Client: A lysine set among three arginines on a helix marks the site on my target, an NrtR DNA-binding winged helix domain-containing protein from Pseudomonadota.

The target sequence is: MPVDELKNYSLAFDHEKIITAALHRLRQKTMYSLLPVYCLPETFTHGQLLEATEVILGQSIQRKSLIRRFEASGMFEDTGESVATGTRKARLWRRKPNVDFHFFSRNLLTD

The starting antibody Fv is: VH: EVQLQESGAELMKPGASVKISCKATGYTFTKYDIEWIKQRPGHSLEWIGEIEVSDGEGYYNEKVKGKVTFTADASSNTAYMQLSSLTSEDSAVYYCAREDSYGAYWGQGTTLTVSS VL: DIELTQSPATLSVTPGDSVSLSCRASQSVLDELHWYQQKSHESPRLLIKYITESASGIPSRFSGSGSGTDFTLSINSVETEDFGVYFCQQQFLSPVTFGGGTKLDIK

How do they meet?

Consultant: All the structures and binding effects here are computed, and none is measured. Numbering runs sequentially along each chain; I mark antibody residues heavy or light, and unmarked ones belong to the target.

Your lysine, Lys64, forms salt bridges with heavy Glu35 and heavy Glu99, while Arg63 pairs with heavy Asp33, heavy Glu50 and heavy Glu52. CDR-L3 lies along the target loop from Gln59 to Gln62, and CDR-L1 reaches Met31, Arg68 and Arg69.

Client: Light Leu30 rests against Met31. What does light L30F do?

Consultant: That design is expected to be a weaker binder, so the leucine stays. No reliable arrangement of the complex emerges, leaving only the guess that a rigid ring fits poorly here.

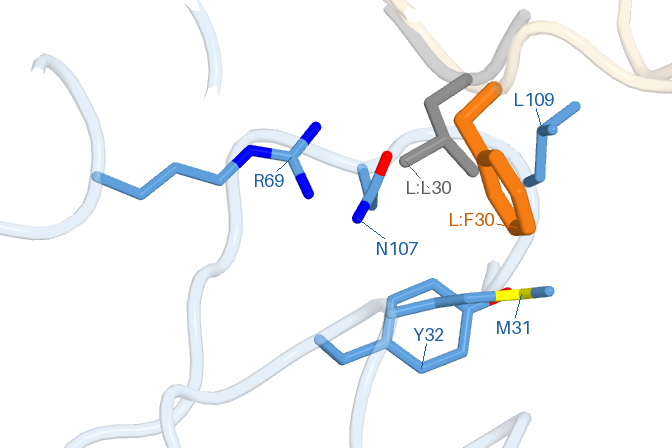
Light L30F near target Met31, Tyr32 and Leu109, with the old side chain gray, the new one orange and target residues blue. Each close-up shows one of several predicted models, with close polar atoms joined by dashes; a bond that most other predictions lack is treated as absent in the text.

Client: What about heavy G56W + light L93H? Heavy Gly56 grazes Arg88, and light Leu93 lies against Gln59.

Consultant: Predicted binding is about the same, and neither mutation is kept. The histidine hydrogen-bonds to Gln59, while the tryptophan only brushes Arg88. Heavy Glu57 settles against Arg88, but heavy Asp33 and heavy Glu50 lose their salt bridges to Arg63, so gains and losses may cancel.

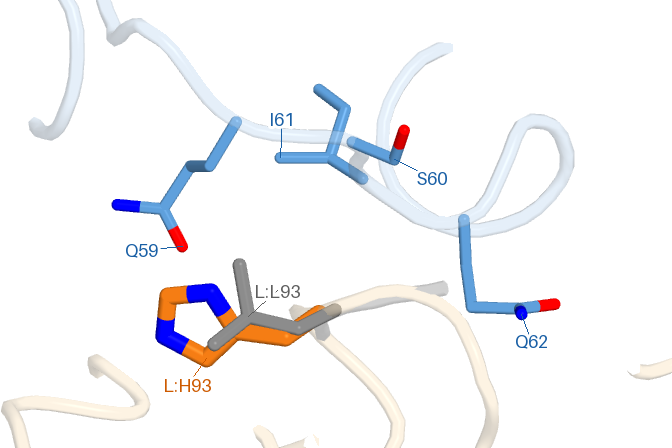
Light L93H beside target Gln59, Ser60, Ile61 and Gln62.

Client: And heavy Y59R + light Y50W? Heavy Tyr59 leans on Arg63; light Tyr50 touches Arg68 and Arg106 and hydrogen-bonds to the former.

Consultant: The pair is predicted to leave binding much as it is, so the starting design stands. The tryptophan contacts Arg68 and Leu109 without that hydrogen bond. The new arginine puts positive charge near Arg63, which loses its bridge to heavy Glu50. New salt bridges, from heavy Asp55 to Arg88 and light Asp31 to Arg68, perhaps compensate.

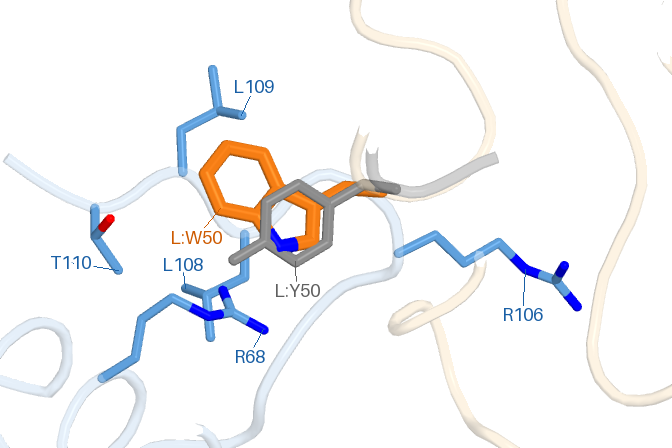
Light Y50W with target Arg68, Arg106 and Leu109.

Client: Light Asp31 sits against Arg106 in a salt bridge. How does light D31E fare?

Consultant: No real change in binding is expected, and the mutation is set aside. Glutamate makes the same contacts, suggesting that the flexible arginine accommodates either length of acid.

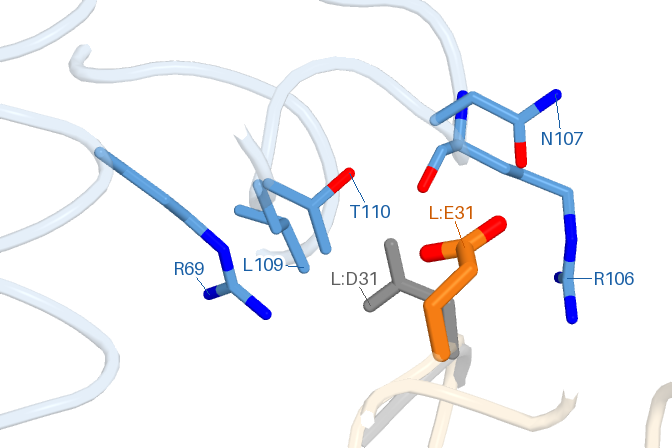
Light D31E near target Arg69, Arg106 and Leu109.

Client: What if light L93Y replaces the CDR-L3 leucine that touches Gln59?

Consultant: This design is predicted to bind more tightly and becomes the best design so far. The tyrosine retains Gln59 and also reaches Ile61. Its broad ring probably covers more of the loop than leucine or the earlier histidine, neither of which packs against Ile61.

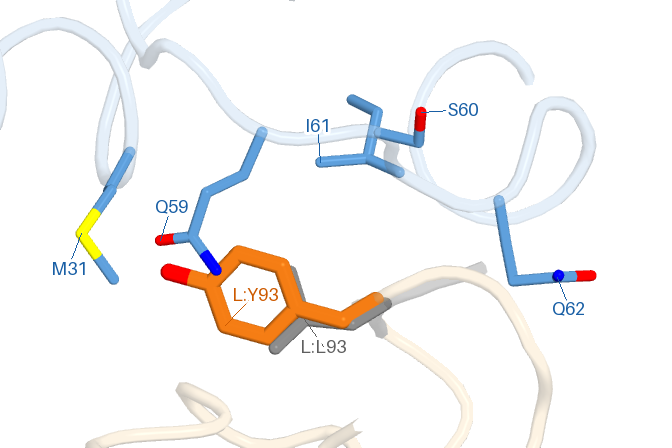
Light L93Y with target Met31 and the Gln59 to Gln62 loop.

Client: Next door, light Ser94 nestles against Ser60 and Ile61, with a main-chain hydrogen bond to Ser60 and a hydrogen bond to Gln62. What comes of light S94N?

Consultant: Modelled binding holds roughly level, so serine stays. Asparagine preserves those contacts and adds hydrogen bonds to Ser60 and the Ile61 backbone. Among shifts elsewhere, heavy Trp47 leaves Gln62 and heavy Asp55 loses its backbone bond to Arg88. Extra hydrogen bonds may yield little because polar groups must give up water to form them.

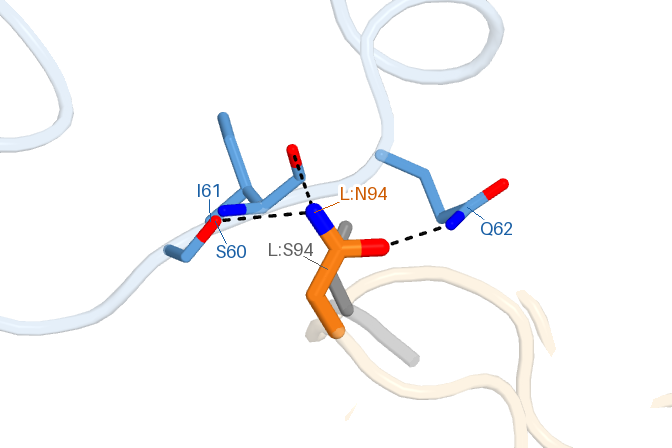
Light S94N beside target Ser60, Ile61 and Gln62.

Client: Heavy Ser101, in CDR-H3, has no lasting contact with the target. What happens with heavy S101R?

Consultant: It is predicted to boost binding, and is carried forward with light Tyr93. The arginine only skims Arg68, a residue of like charge, so the contacts do not explain the gain.

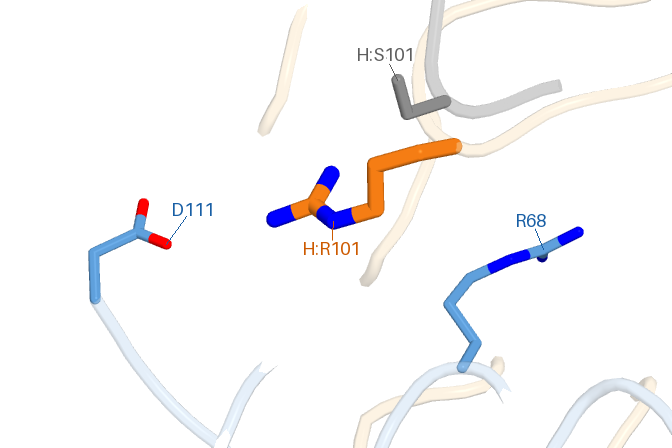
Heavy S101R near target Arg68 and Asp111.

Client: Light Phe92 presses on Ile61 and Arg69, and its backbone hydrogen-bonds to that of Gln62. How about light F92I?

Consultant: The design is predicted to bind more weakly, and phenylalanine is retained. Isoleucine keeps the backbone bond but touches Met31 instead of Ile61 and Arg69. The ring likely spans a surface that the shorter, branched side chain cannot.

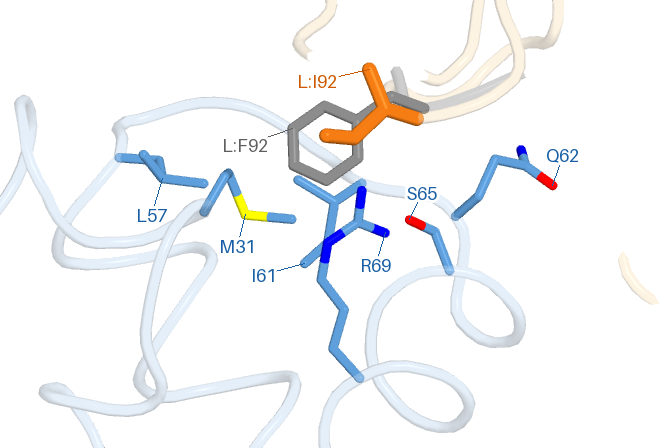
Light F92I among target Met31, Ile61, Gln62 and Arg69.

Client: Consider heavy D33P + light E32Y. Heavy Asp33 bridges to Arg63; light Glu32 hydrogen-bonds to Ser65 and lies against Arg69 in a salt bridge.

Consultant: That is expected to be a far weaker binder, and both mutations are dropped. There is no dependable model of its contacts. Removing acids that face a basic helix is a plausible cause, as are proline's backbone constraints and tyrosine's bulk, but the blame cannot be assigned to either mutation.

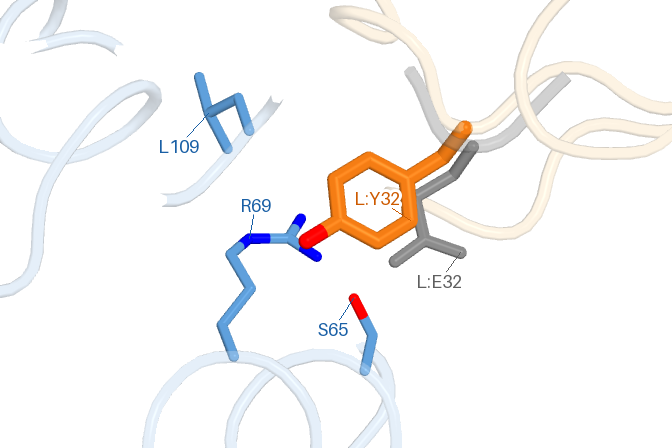
Light E32Y, with the variant laid onto the earlier design's pose, near target Ser65, Arg69 and Leu109.

Client: In the best design so far, light Leu30 contacts Met31 and Tyr32, while light Asp31 just grazes Arg69. What does light L30I + light D31N give?

Consultant: A design expected to be a stronger binder, which becomes the best design so far. Isoleucine keeps Met31 and Tyr32, and both new residues reach Leu109. Light Phe92 trades Arg69 for Met31, and light Glu32 loses its bridge to Arg69. Better coverage of the hydrophobic patch may outweigh that loss, though the credit belongs to the pair.

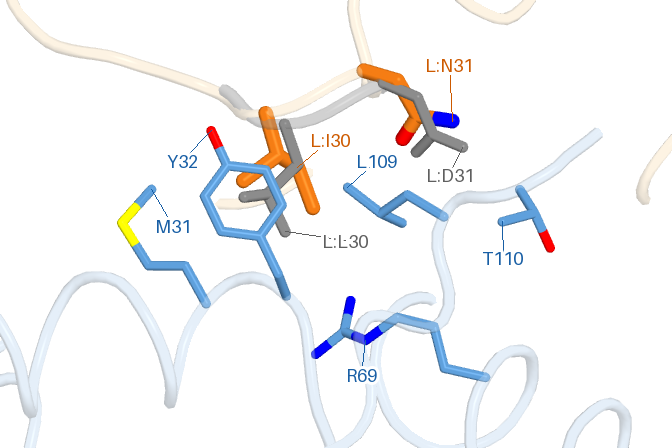
Light L30I + light D31N with target Met31, Tyr32, Arg69 and Leu109.

Client: Light Gln91 makes only glancing contact with Gln62, Lys64, Ser65 and Arg68. What is the effect of light Q91R?

Consultant: It is predicted to diminish binding sharply, so glutamine remains. The new residue makes a backbone hydrogen bond to Ser65 but brings its positive charge close to Lys64, and light Ser94 loses a bond to the Ile61 backbone. Repulsion and crowding beside the lysine are the likely costs.

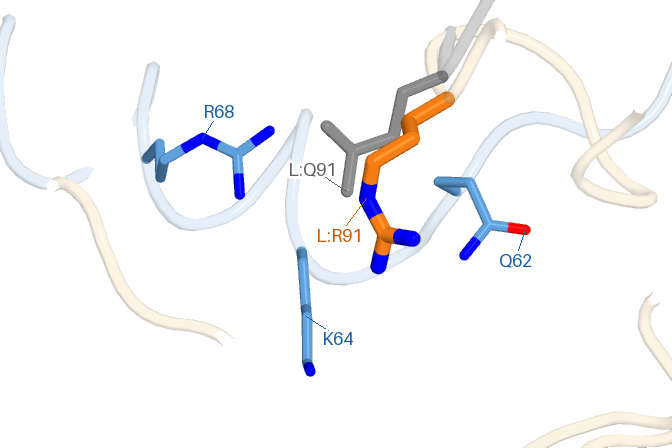
Light Q91R beside target Gln62, Lys64 and Arg68.

Client: Heavy Glu57, in CDR-H2, now has a salt bridge to Arg88. And with heavy E57L?

Consultant: Computed binding hardly moves, and the glutamate stays. Leucine lies against Arg88, while heavy Glu52 stops packing against Arg63. Nonpolar contact with the arginine's long stem may substitute for the charge pair.

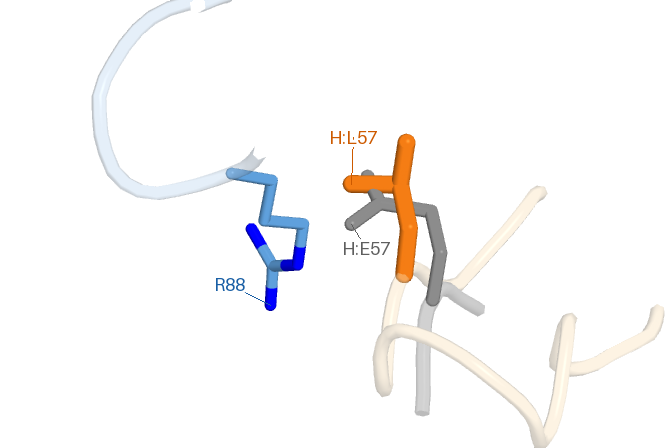
Heavy E57L next to target Arg88.

Client: What about light S28D, where the CDR-L1 serine brushes Met31 and Tyr32?

Consultant: This one is predicted to bind more weakly and is not kept. Aspartate only grazes Tyr32. Despite new contacts elsewhere, light Ile30 loses Leu109 and light Phe92 loses Met31, so a charge at the rim may unsettle the hydrophobic patch.

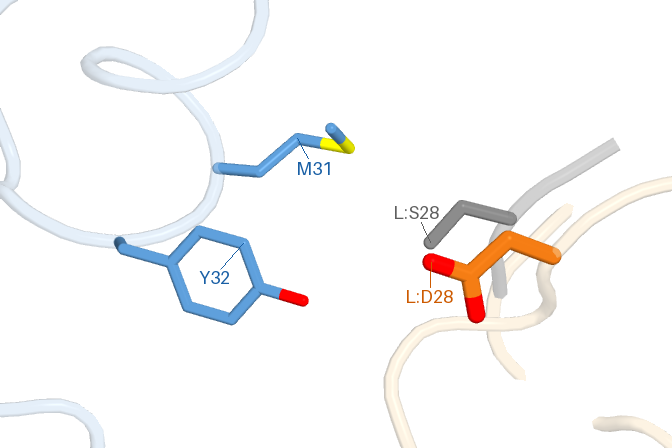
Light S28D near target Met31 and Tyr32.

Client: Heavy Arg101 lies against Arg68 in the best design so far. How does heavy R101N compare?

Consultant: The mutation is predicted to diminish binding, so arginine stays. Asparagine scarcely reaches Arg68 and Asp111. Other salt bridges form, but heavy Glu35 loses its bridge to Lys64, and CDR-H2 gives up contacts with Arg63 and Arg88. The longer side chain may help seat the heavy chain.

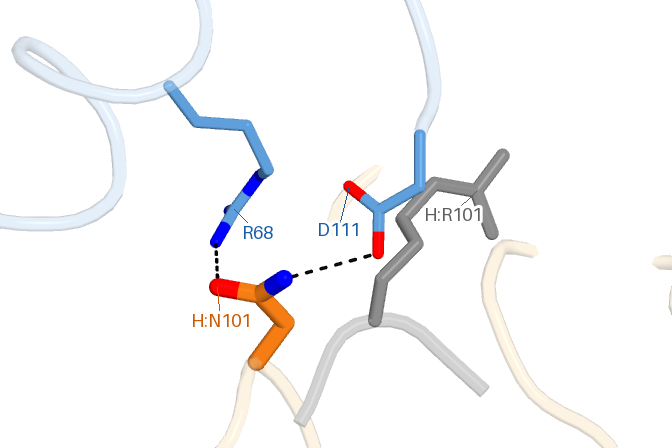
Heavy R101N, with the old binder laid onto the new pose, near target Arg68 and Asp111.

Client: And heavy R101E, which reverses the charge of that residue touching Arg68?

Consultant: It is expected to be a weaker binder too, and is discarded. Glutamate finds no stable partner on the target. Light Glu32 gains a bridge to Arg68, but light Ile30 loses Leu109 and light Ser94 its bond to the Ile61 backbone. With serine, asparagine and glutamate all trailing arginine, reach seems to matter more here than opposite charge.

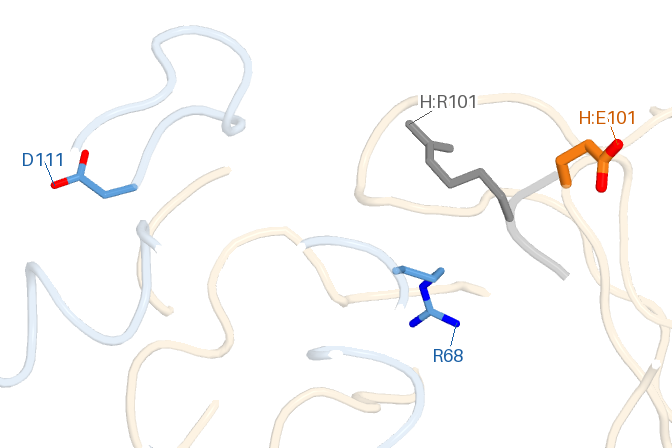
Heavy R101E with target Arg68 and Asp111.

Client: Light Ser94 is tucked against the loop, hydrogen-bonding to Gln62 and the backbones of Ser60 and Ile61. What does light S94Y do?

Consultant: That design is predicted to bind far more weakly, so serine is kept. Its placement on the target is too uncertain to describe. Since asparagine is tolerated, the ring is probably too large for a spot where the two backbones come so close.

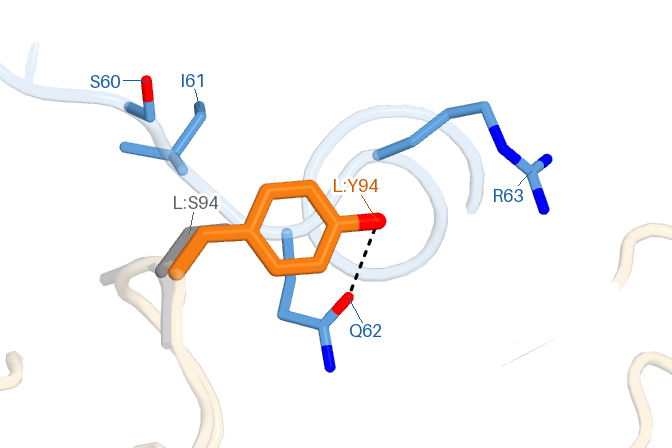
Light S94Y beside target Ser60, Ile61, Gln62 and Arg63.

Client: Which design comes out best overall?

Consultant: The one carrying heavy S101R + light L30I + light D31N + light L93Y. It is predicted to bind far more tightly than the start, with moderate confidence in the modelled interface.

Its sequence is: VH: EVQLQESGAELMKPGASVKISCKATGYTFTKYDIEWIKQRPGHSLEWIGEIEVSDGEGYYNEKVKGKVTFTADASSNTAYMQLSSLTSEDSAVYYCAREDRYGAYWGQGTTLTVSS VL: DIELTQSPATLSVTPGDSVSLSCRASQSVINELHWYQQKSHESPRLLIKYITESASGIPSRFSGSGSGTDFTLSINSVETEDFGVYFCQQQFYSPVTFGGGTKLDIK

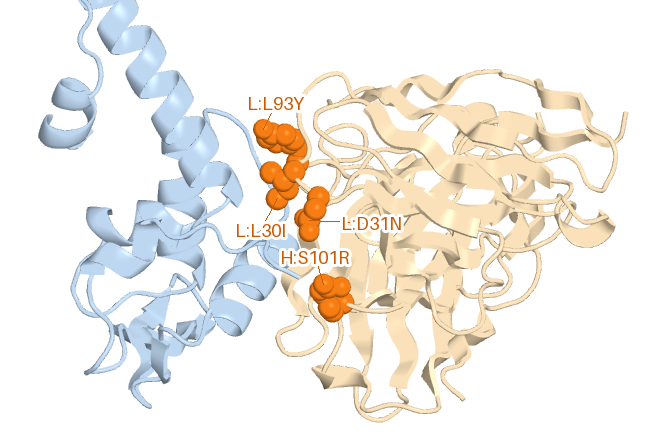
The whole final complex, with the target pale blue, the binder pale orange and side chains that differ from the start as orange spheres.

Client: So what does this target want from a binder?

Consultant: The predictions favor acids around Arg63 and Lys64, supplied by heavy positions 33, 35, 50, 52 and 99, with light Glu32 bonding to Ser65. Charge matching is not the whole story, though: heavy 101 does best with a long arginine against Arg68, and heavy 57 accepts glutamate or leucine at Arg88.

Along the Gln59 to Gln62 loop, they favor aromatic rings at light 92 and 93 and a small polar residue at light 94. For the patch of Met31, Tyr32 and Leu109, they prefer aliphatic light Ile30 together with neutral light Asn31.

They argue against large rings at light 30 or 94, an acid at light 28, arginine at light 91 beside Lys64, and replacing heavy Asp33 and light Glu32 together with proline and tyrosine.